Scientist: The target is the B12-binding N-terminal domain of corrinoid protein DSY3155 from Desulfitobacterium hafniense.

Target sequence: MIMSLLDELKQAIIDGDEDIVAELSQKAVDEDLDLVDTVQSGLVKGIEVVGTAWKEGEMFLPDVMMSAEAMKVGLAILEPEIAKKGMSEG

Starting antibody Fv, with heavy (HC) and light (LC) chains each numbered sequentially: VH: QVQLVQSGAEVKKPGASVKVSCKASGYTRSSISAHWVRQAPGQGLEWMGRIITIVGKIKYAPRLQDRVTMTRDTSTSTVYMELSSLRSEDTAVYYCARGDESPLGYWGQGTTVTVSS VL: DVVMTQSPLSLPVTLGQPASISCKSSQSRSRWRRKKSLNWFQQRPGQSPRRLIYEVSNRASGVPDRFSGSGSGTDFTLKISRVEAEDVGVYYCMQHFRRLPTFGQGTRLEIK

A model of the two together, with the target as the first chain:
């Protein structure tokens, strides 16, 4: 309980860890978390840290690209599930 | 108790292809990556690639990328590795492995592939 | 690619004595990959590999506490405090510091 799932997901994006991003995104689905918030507070917030680090010369393109690829993995898991819930709640 | 069960041994001629399967059964943790690792007789372990099964995203070892294809069937919890244009150097035991807290936590029993004329 | 170099490649040990295996990488992990993805595997004769240690120093479930891992940067060590007969086999380190994981060449542990 030291770090929330969303904080862990944000960090996994910063780390560029596709495997962990996939794992945590699926866990958010399995635990029925707010998936829009998961995207915003996990994925988007993580990529914002990366974007700032890149702009400031702290992170270089290879690591930036790893984070971008990790975000694509997270979105591929979460977006279809968000669409399903919208149809169900409909 | 996660169990990874691989398809049986294969004998192939040079130039052929082989497709090895790996089915997961039992409790599957949230880890979704499946890896393939091979070991030639008397040699060490060689990582071949990894597939993220939920999304089908793959990384291949550069040395093998032109000849290896990884696929999955999520409905049966099975992953596949196909190696084409086989050579005698491809004679090896082929392992699948899946992660739990980190990669390669669970290993299949291995599939012996023998390439001989 | 990150090259992992193990030493020694052959390690004869007397039962009950300690053993130490070194693993050195050609590159350290990126500061942006905070996960310390250095792992150790054991392969007993005729068996599939088995994970012993993950993230440098964490023992996998079911691994006896006589196994320990340590290290940082490019230098990593697996130690067995008291070697038992069942410890015979080949030990591999594996890194995932960069895009692609790679194994060390292996260390064969034998009982003298």
């Amino acid at each position: 309980m030291i770090m929330s799932l969303l904080d862990e997901l944000k960090q996994a994006i910063i780390d560029g860890d596709e495997d962990i991003v996939a794992e945590l995104s699926q866990k958010a689905v399995d635990e029925d978390l707010d998936l829009v918030d998961t995207v915003q507070s996990g994925l988007v917030k993580g990529i914002e840290v990366v974007g700032t680090a890149w702009k400031e010369g702290e992170m270089f393109l290879p690591d930036v690209m790893m984070s971008a690829e990790a975000m694509k993995v997270g979105l591929a898991i979460l977006e279809p599930e968000i669409a399903k819930k919208g149809m169900s709640e409909g | 108790q996660v169990q990874l069960v691989q398809s049986g041994a294969e004998v192939k001629k040079p130039g052929a292809s082989v497709k090895v399967s790996c089915k997961a059964s039992g409790y599957t943790r949230s880890s979704i990556s499946a890896h393939w690792v091979r070991q030639a007789p008397g040699q060490g372990l060689e990582w071949m690639g990894r597939i993220i099964t939920i999304v089908g995203k793959i990384k291949y070892a550069p040395r093998l990328q032109d000849r290896v294809t990884m696929t999955r069937d999520t409905s049966t919890s099975t992953v596949y590795m196909e190696l084409s244009s086989l050579r005698s150097e491809d004679t090896a035991v082929y392992y699948c492995a899946r992660g739990d807290e980190s990669p390669l936590g669970y290993w299949g029993q291995g599939t012996t592939v023998t390439v001989s004329s | 690619d990150v090259v992992m170099t193990q030493s020694p490649l052959s390690l004869p040990v007397t039962l009950g004595q300690p053993a130490s295996i070194s693993c050195k990488s050609s590159q350290s992990r990126s500061r942006w990959r905070r996960k310390k993805s250095l792992n150790w595997f054991q392969q007993r004769p005729g068996q599939s590999p088995r994970r012993l240690i993950y993230e440098v120093s964490n023992r996998a479930s079911g691994v006896p506490d006589r196994f320990s891992g340590s290290g940082s940067g490019t230098d990593f060590t697996l130690k067995i405090s008291r070697v038992e007969a069942e410890d015979v086999g080949v030990y591999y380190c594996m890194q995932h510091f960069r895009r692609l994981p790679t194994f060390g060449q292996g260390t064969r542990l034998e009982i003298k």

Colleague: Structures and outcomes alike are computed, not measured, with binding changes reflecting how a structure prediction model scores each interface.

Scientist: What happens with HC Ser31Arg in CDR-H1 and LC Arg33Val in CDR-L1?

Colleague: The variant is inferior to the starting design by the score. HC Ser31 grazes target Glu23, whereas the arginine finds no stable partner. LC residue 33 moves from target Met66 to Asp15, and LC Trp32 loses its hydrogen bond to the target's Glu58 backbone.

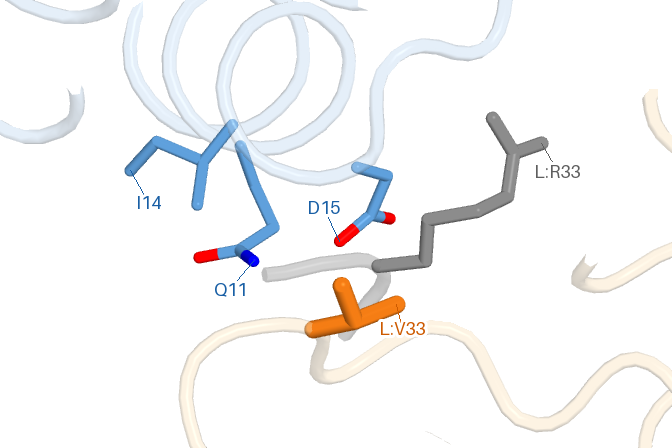
LC Arg33Val near target Gln11, Ile14 and Asp15, with the old side chain gray, the new one orange and target residues blue. Only one of the repeated predictions is pictured each time, with dashes for its possible hydrogen bonds; the text goes by what most predictions agree on, which may be fewer bonds.

Scientist: What about HC Ile54Ala in CDR-H2, LC Trp32His in CDR-L1 and LC His96Lys in CDR-L3?

Colleague: Together they are predicted to be neutral, so the starting design remains the current lead. The lysine adds salt bridges to target Asp17 and Asp19, but the alanine gives up target Gln26, and the smaller histidine ring leaves target Ile14 and Ala53. Better charge pairing may offset poorer packing.

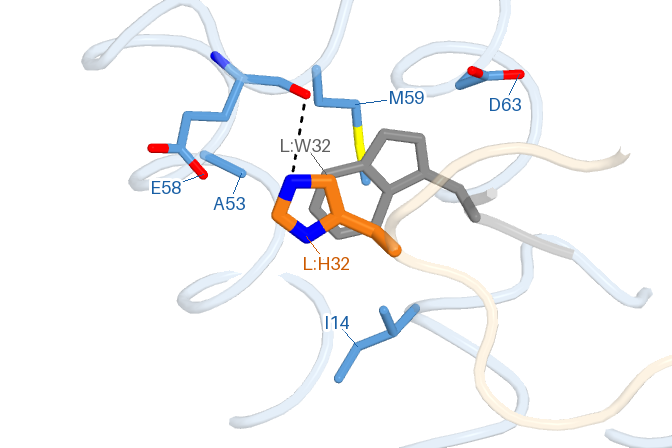
LC Trp32His with target Ile14, Ala53, Glu58 and Met59.

Scientist: And HC Ser30Leu, HC Lys57His and LC Arg33Val?

Colleague: That variant is predicted to bind far more weakly. Its placement is too uncertain to describe new contacts. In the current lead, HC Lys57 in CDR-H2 bridges target Glu18 and Glu69, which a mostly uncharged histidine would probably do poorly, though the other substitutions could contribute.

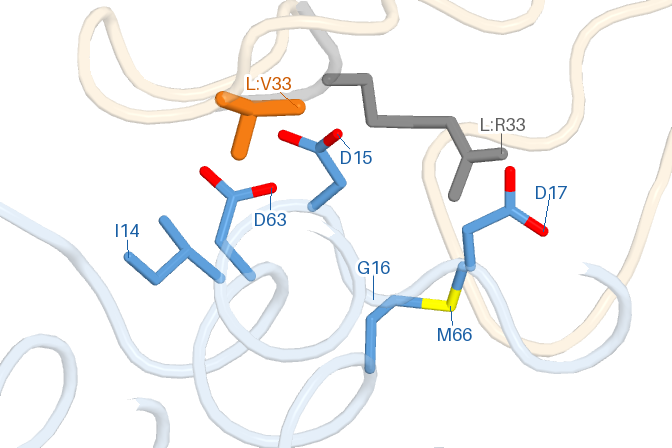
LC Arg33Val near target Asp15, Asp63 and Met66.

Scientist: Suppose HC Ser31Arg, LC Trp32His and LC Arg33Val come together?

Colleague: The combination is predicted to be deleterious. None of the new side chains holds a lasting contact, so the tryptophan's patch and the packing against target Met66 are vacated. The binder shifts, and HC Ile54 and Val55 leave target Ile77.

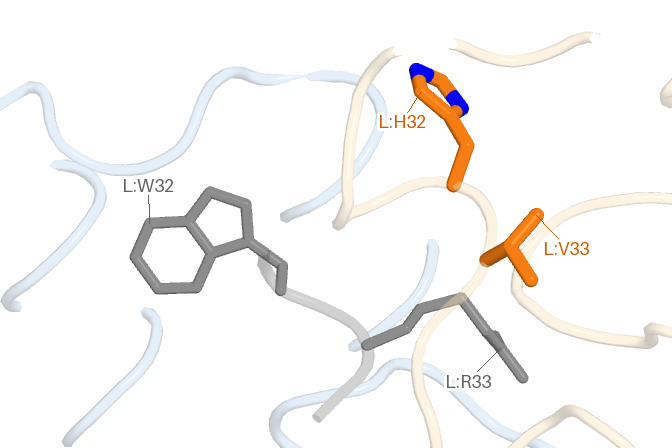
LC Trp32His and Arg33Val, with no target residue near enough to draw.

Scientist: How does HC Ile32Phe in CDR-H1 fare with LC Trp32His?

Colleague: This pair is inferior by the score. The phenylalanine rests on target Glu23 instead of Ala22, while the histidine keeps target Ala53 and Glu58 but loses Ile14 and Met59. HC Arg50 also loses its salt bridge to target Asp19, so the cost may extend beyond the substituted positions.

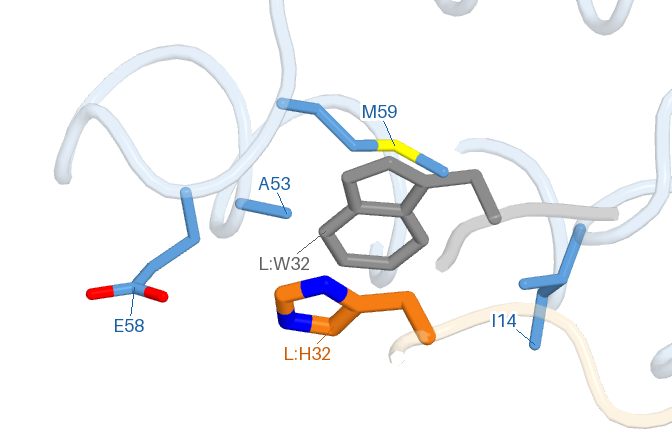
LC Trp32His beside target Ile14, Ala53, Glu58 and Met59.

Scientist: What about HC Ser31Arg and LC His96Lys, with HC Gly99Asp and Glu101Leu in CDR-H3?

Colleague: This variant is predicted to bind more tightly and becomes the current lead. LC Lys96 pairs with target Asp17 and Asp19, and HC Leu101 lies against target Ile20 and Glu23, where neither predecessor had a stable contact. Those gains plausibly outweigh placing HC Asp99 near the similarly charged target Asp19. HC Arg31 only brushes target Glu23.

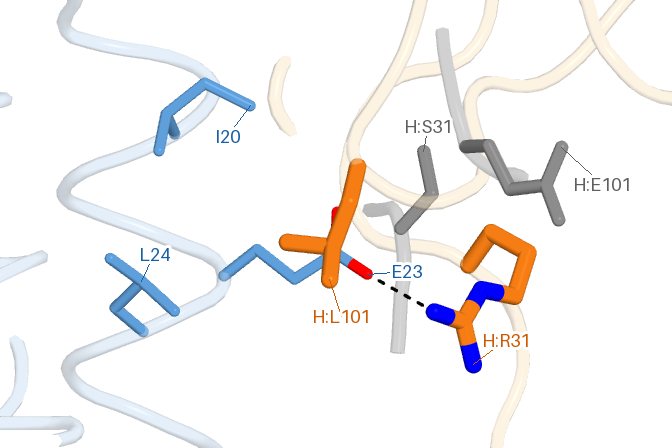
HC Glu101Leu and Ser31Arg with target Ile20, Glu23 and Leu24.

Scientist: From there, what do HC Leu101Arg and LC Trp32His do?

Colleague: They are predicted to be deleterious. The arginine hardly reaches target Ile20 and Glu23, where leucine packed, and the histidine loses target Ala53. HC Ser33 also drops its hydrogen bond to target Asp19. Positive charge seems a poor replacement for nonpolar packing here, although the two effects are not separated.

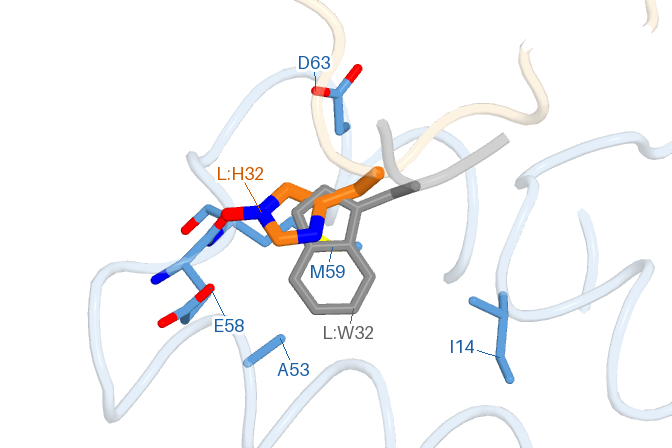
LC Trp32His near target Ala53, Glu58, Met59 and Asp63.

Scientist: And LC Trp32His with LC Arg99Asn in CDR-L3?

Colleague: That variant is superior by the score, and both substitutions are carried forward. Unlike the unengaged arginine, LC Asn99 hydrogen-bonds to the target's Gly16 backbone and packs against Glu18 and Met66. LC His32 keeps target Ala53 and Met59 while hydrogen-bonding to Glu58 and Gln11. Since histidine also appears in inferior variants, the short, polar asparagine may be the useful addition.

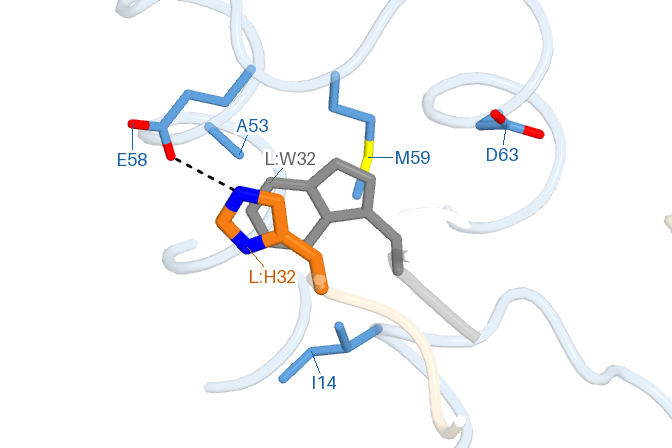
LC Trp32His among target Ile14, Ala53, Glu58 and Met59.

Scientist: What comes of HC Ile32Phe with HC Val55Ile in CDR-H2?

Colleague: The pair is predicted to be beneficial and joins the current lead. The longer isoleucine reaches target Val73 as well as Ile77, apparently covering this hydrophobic patch more fully. The phenylalanine again trades target Ala22 for Glu23, but now HC Ile54 picks up Ala22, and HC Arg31 gains a salt bridge to target Asp30.

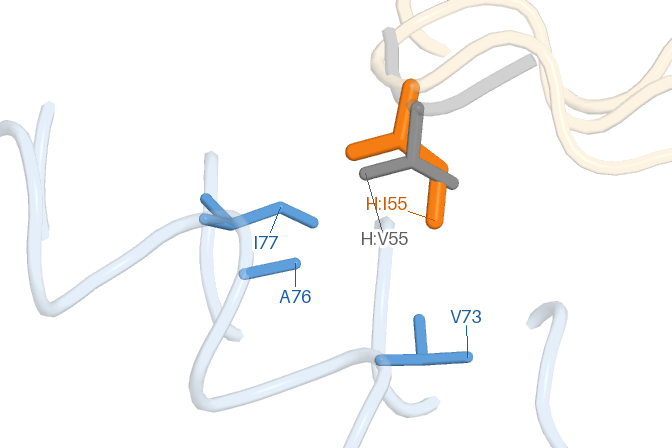
HC Val55Ile with target Val73, Ala76 and Ile77.

Scientist: How about LC Arg33Asn plus LC Arg98His in CDR-L3?

Colleague: The score is essentially unchanged, and neither is kept. Both arginines surrender salt bridges to target Asp63. However, the histidine hydrogen-bonds to that aspartate and retains target Pro62 and Met66, while the asparagine bonds to target Asp15 and the Ile14 backbone. These polar contacts may compensate.

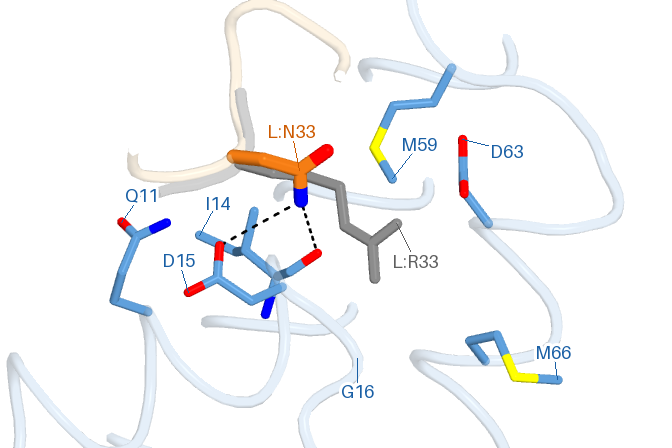
LC Arg33Asn near target Ile14, Asp15 and Asp63.

Scientist: And LC Arg33Ser with LC Lys96Asn?

Colleague: Predicted binding is much weaker. The serine hydrogen-bonds to target Asp15 but loses Asp63, and the asparagine forfeits the salt bridges to target Asp17 and Asp19. Because the previous variant tolerates losing LC Arg33, I suspect that removing the lysine's charge from between two acids matters more.

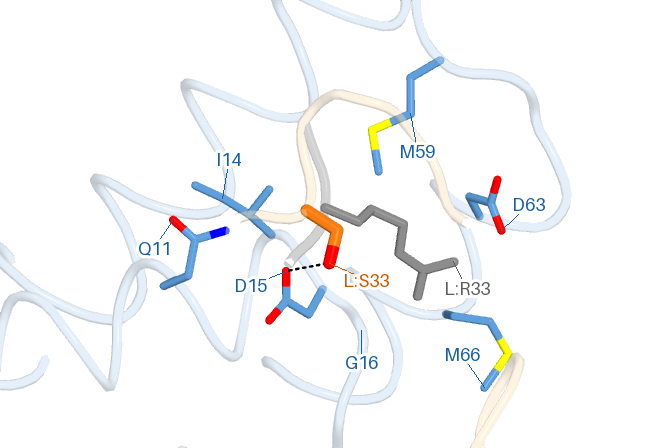
LC Arg33Ser with target Asp15, Met59 and Asp63.

Scientist: What if HC Asp99Asn accompanies LC Arg33Val, Arg34Pro and Arg98Asn?

Colleague: The result is inferior by the score. HC Asn99 replaces a likely repulsion with hydrogen bonds to target Asp19 and Glu23, but the LC arginines' salt bridges to target Asp15 and Asp63 disappear, and the binder repositions. Proline may also constrain CDR-L1. Any benefit from removing the aspartate is hidden.

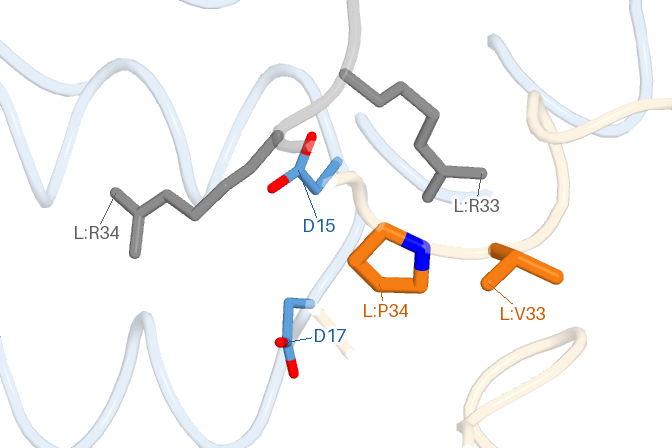
LC Arg33Val and Arg34Pro beside target Asp15 and Asp17.

Scientist: What about LC Arg33Val and Lys35Arg in CDR-L1, with LC Ala60Asp in CDR-L2?

Colleague: This variant is predicted to bind more tightly and takes over as the current lead. LC Arg35 reaches target Ile20, where lysine had no lasting contact. The valine stays against target Asp15, while LC Arg29 assumes the old arginine's bonds to target Asp63 and the Asp15 backbone. That handover may explain why valine is acceptable here. LC Asp60, like the alanine, has no stable target partner.

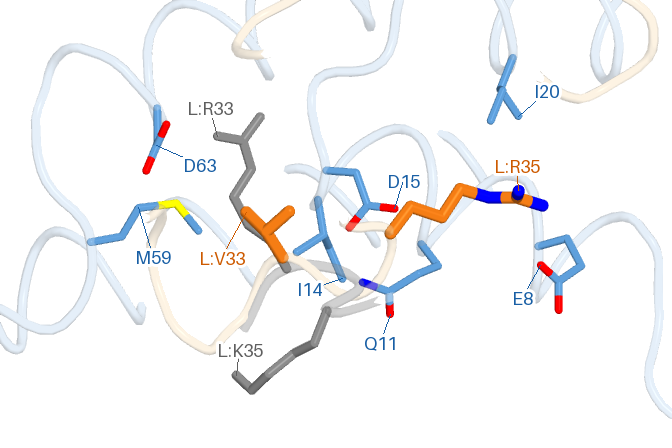
LC Arg33Val and Lys35Arg with target Asp15, Ile20 and Asp63.

Scientist: How do LC Val56Ile in CDR-L2 and LC Phe97Leu in CDR-L3 fare?

Colleague: They are predicted to be neutral and are not retained. Neither position consistently touches the target before or after, and both stay hydrophobic. A new salt bridge between HC Arg29 and target Glu23 brings no evident advantage.

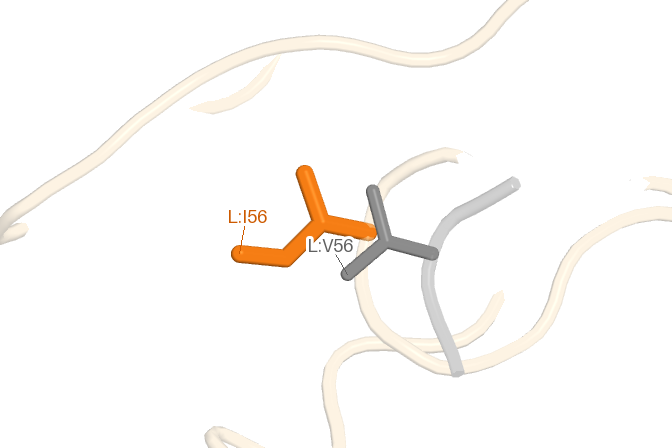
LC Val56Ile, with no target residue close enough to show.

Scientist: And HC Arg31His, HC Ile54Tyr and LC Arg34Tyr?

Colleague: That set is far inferior by the score. HC residue 31 loses its salt bridge to target Asp30, and LC Tyr34 abandons the arginine's contacts with target Glu8, Gln11 and Asp15. HC Tyr54 adds hydrogen bonds to target Glu81 and the Ile77 backbone but leaves Ala22. Lost charge pairing and added bulk could both contribute.

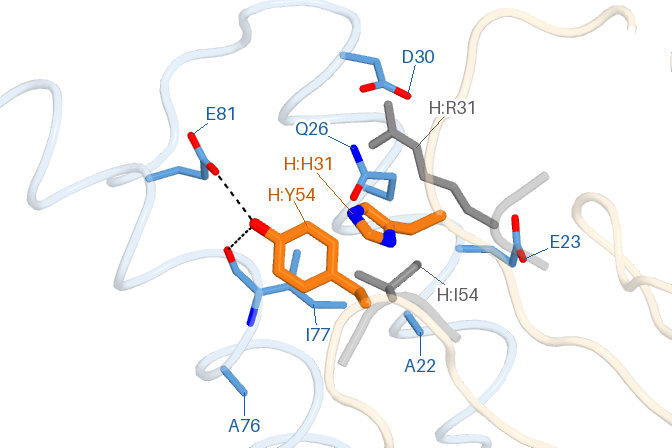
HC Ile54Tyr and Arg31His with target Ala22, Gln26, Asp30, Ile77 and Glu81.

Scientist: What happens with HC Ile54Val, LC Arg29Tyr and LC Arg98Asn?

Colleague: They are predicted to be strongly deleterious. The shorter valine keeps target Ile77 but loses Ala22 and Gln26. Both LC salt bridges to target Asp63 vanish: the tyrosine finds no regular partner, and the asparagine retains only target Met66.

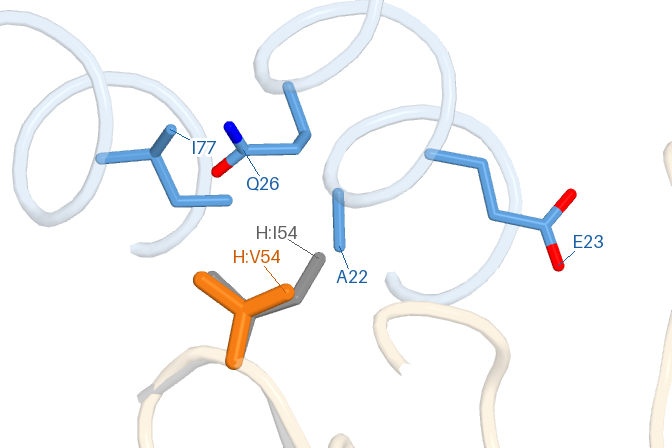
HC Ile54Val near target Ala22, Gln26 and Ile77.

Scientist: And just LC Arg29Tyr and Arg98Asn?

Colleague: This variant is predicted to bind more weakly than the current lead, though the drop is smaller. Target Asp63 again loses both arginines. The only difference from the preceding variant is that HC Ile54 stays, suggesting that its extra reach matters, at least in this background.

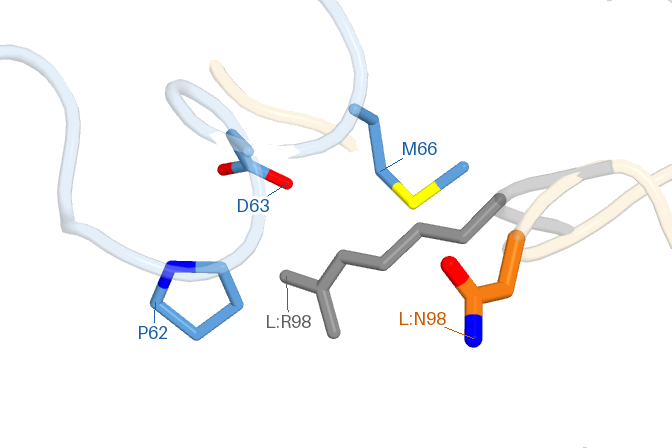
LC Arg98Asn with target Pro62, Asp63 and Met66.

Scientist: What about HC Arg29Ile in CDR-H1, HC Ile54Val and LC Arg98Asn?

Colleague: By the score it is inferior, so the current lead stands. HC Ile29 loses the arginine's salt bridge to target Asp30, the valine again misses target Ala22 and Gln26, and the asparagine gives up target Pro62 and Asp63. LC Arg29 also releases that aspartate. No single loss can take the blame.

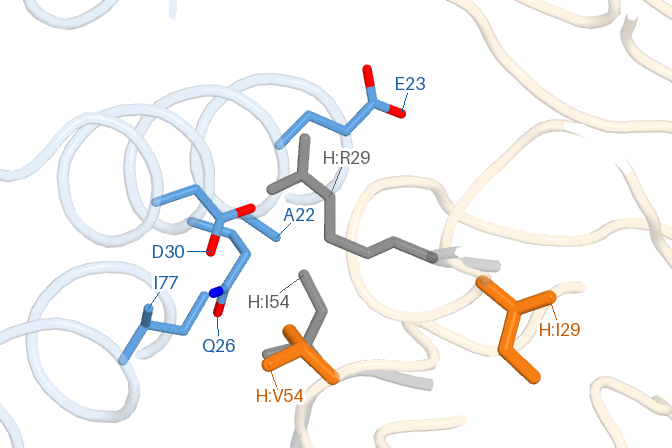
HC Ile54Val and Arg29Ile with target Ala22, Gln26, Asp30 and Ile77.

Scientist: Which design is best overall?

Colleague: The current lead, which is far superior to the start by the score and has a confidently predicted interface. It carries HC Ser31Arg, Ile32Phe, Val55Ile, Gly99Asp and Glu101Leu, with LC Trp32His, Arg33Val, Lys35Arg, Ala60Asp, His96Lys and Arg99Asn.

Its sequence: VH: QVQLVQSGAEVKKPGASVKVSCKASGYTRSRFSAHWVRQAPGQGLEWMGRIITIIGKIKYAPRLQDRVTMTRDTSTSTVYMELSSLRSEDTAVYYCARDDLSPLGYWGQGTTVTVSS VL: DVVMTQSPLSLPVTLGQPASISCKSSQSRSRHVRRKSLNWFQQRPGQSPRRLIYEVSNRDSGVPDRFSGSGSGTDFTLKISRVEAEDVGVYYCMQKFRNLPTFGQGTRLEIK

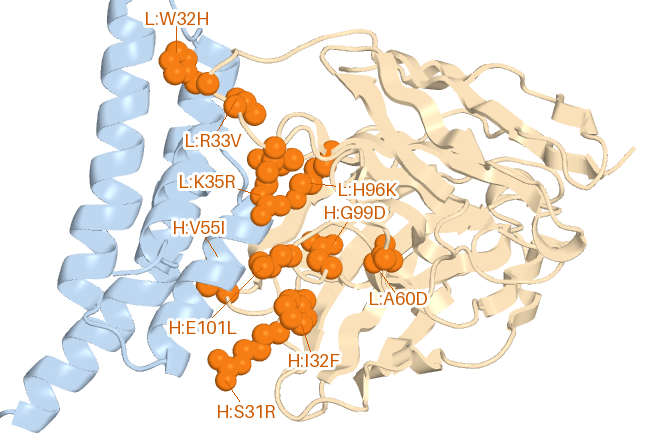
The whole final complex, with the target pale blue, the binder pale orange and side chains that differ from the start as orange spheres.

Scientist: So what does this target want from a binder?

Colleague: The predictions favor positive side chains placed where they can pair with the target's acids. LC Lys96 meets target Asp17 and Asp19, HC Arg50 and Lys57 cover target Glu18, Asp19 and Glu69, and HC Arg29 and Arg31 meet target Asp30. LC Arg29 and Arg98 hold target Asp63, while LC Arg34 pairs with target Glu8.

They also favor aliphatic side chains with enough reach: isoleucines at HC 54 and 55 across target Ala22, Val73 and Ile77, and leucine at HC 101. A compact polar residue at LC 99 appears to suit the target backbone around Gly16, whereas HC Phe32, LC His32 and LC Val33 occur in both superior and inferior variants.

The predictions argue against removing salt bridges without replacement contacts, shortening HC Ile54, or adding arginine where it finds no partner. Because the substitutions come in groups, these preferences are firmer for combinations than for any single residue.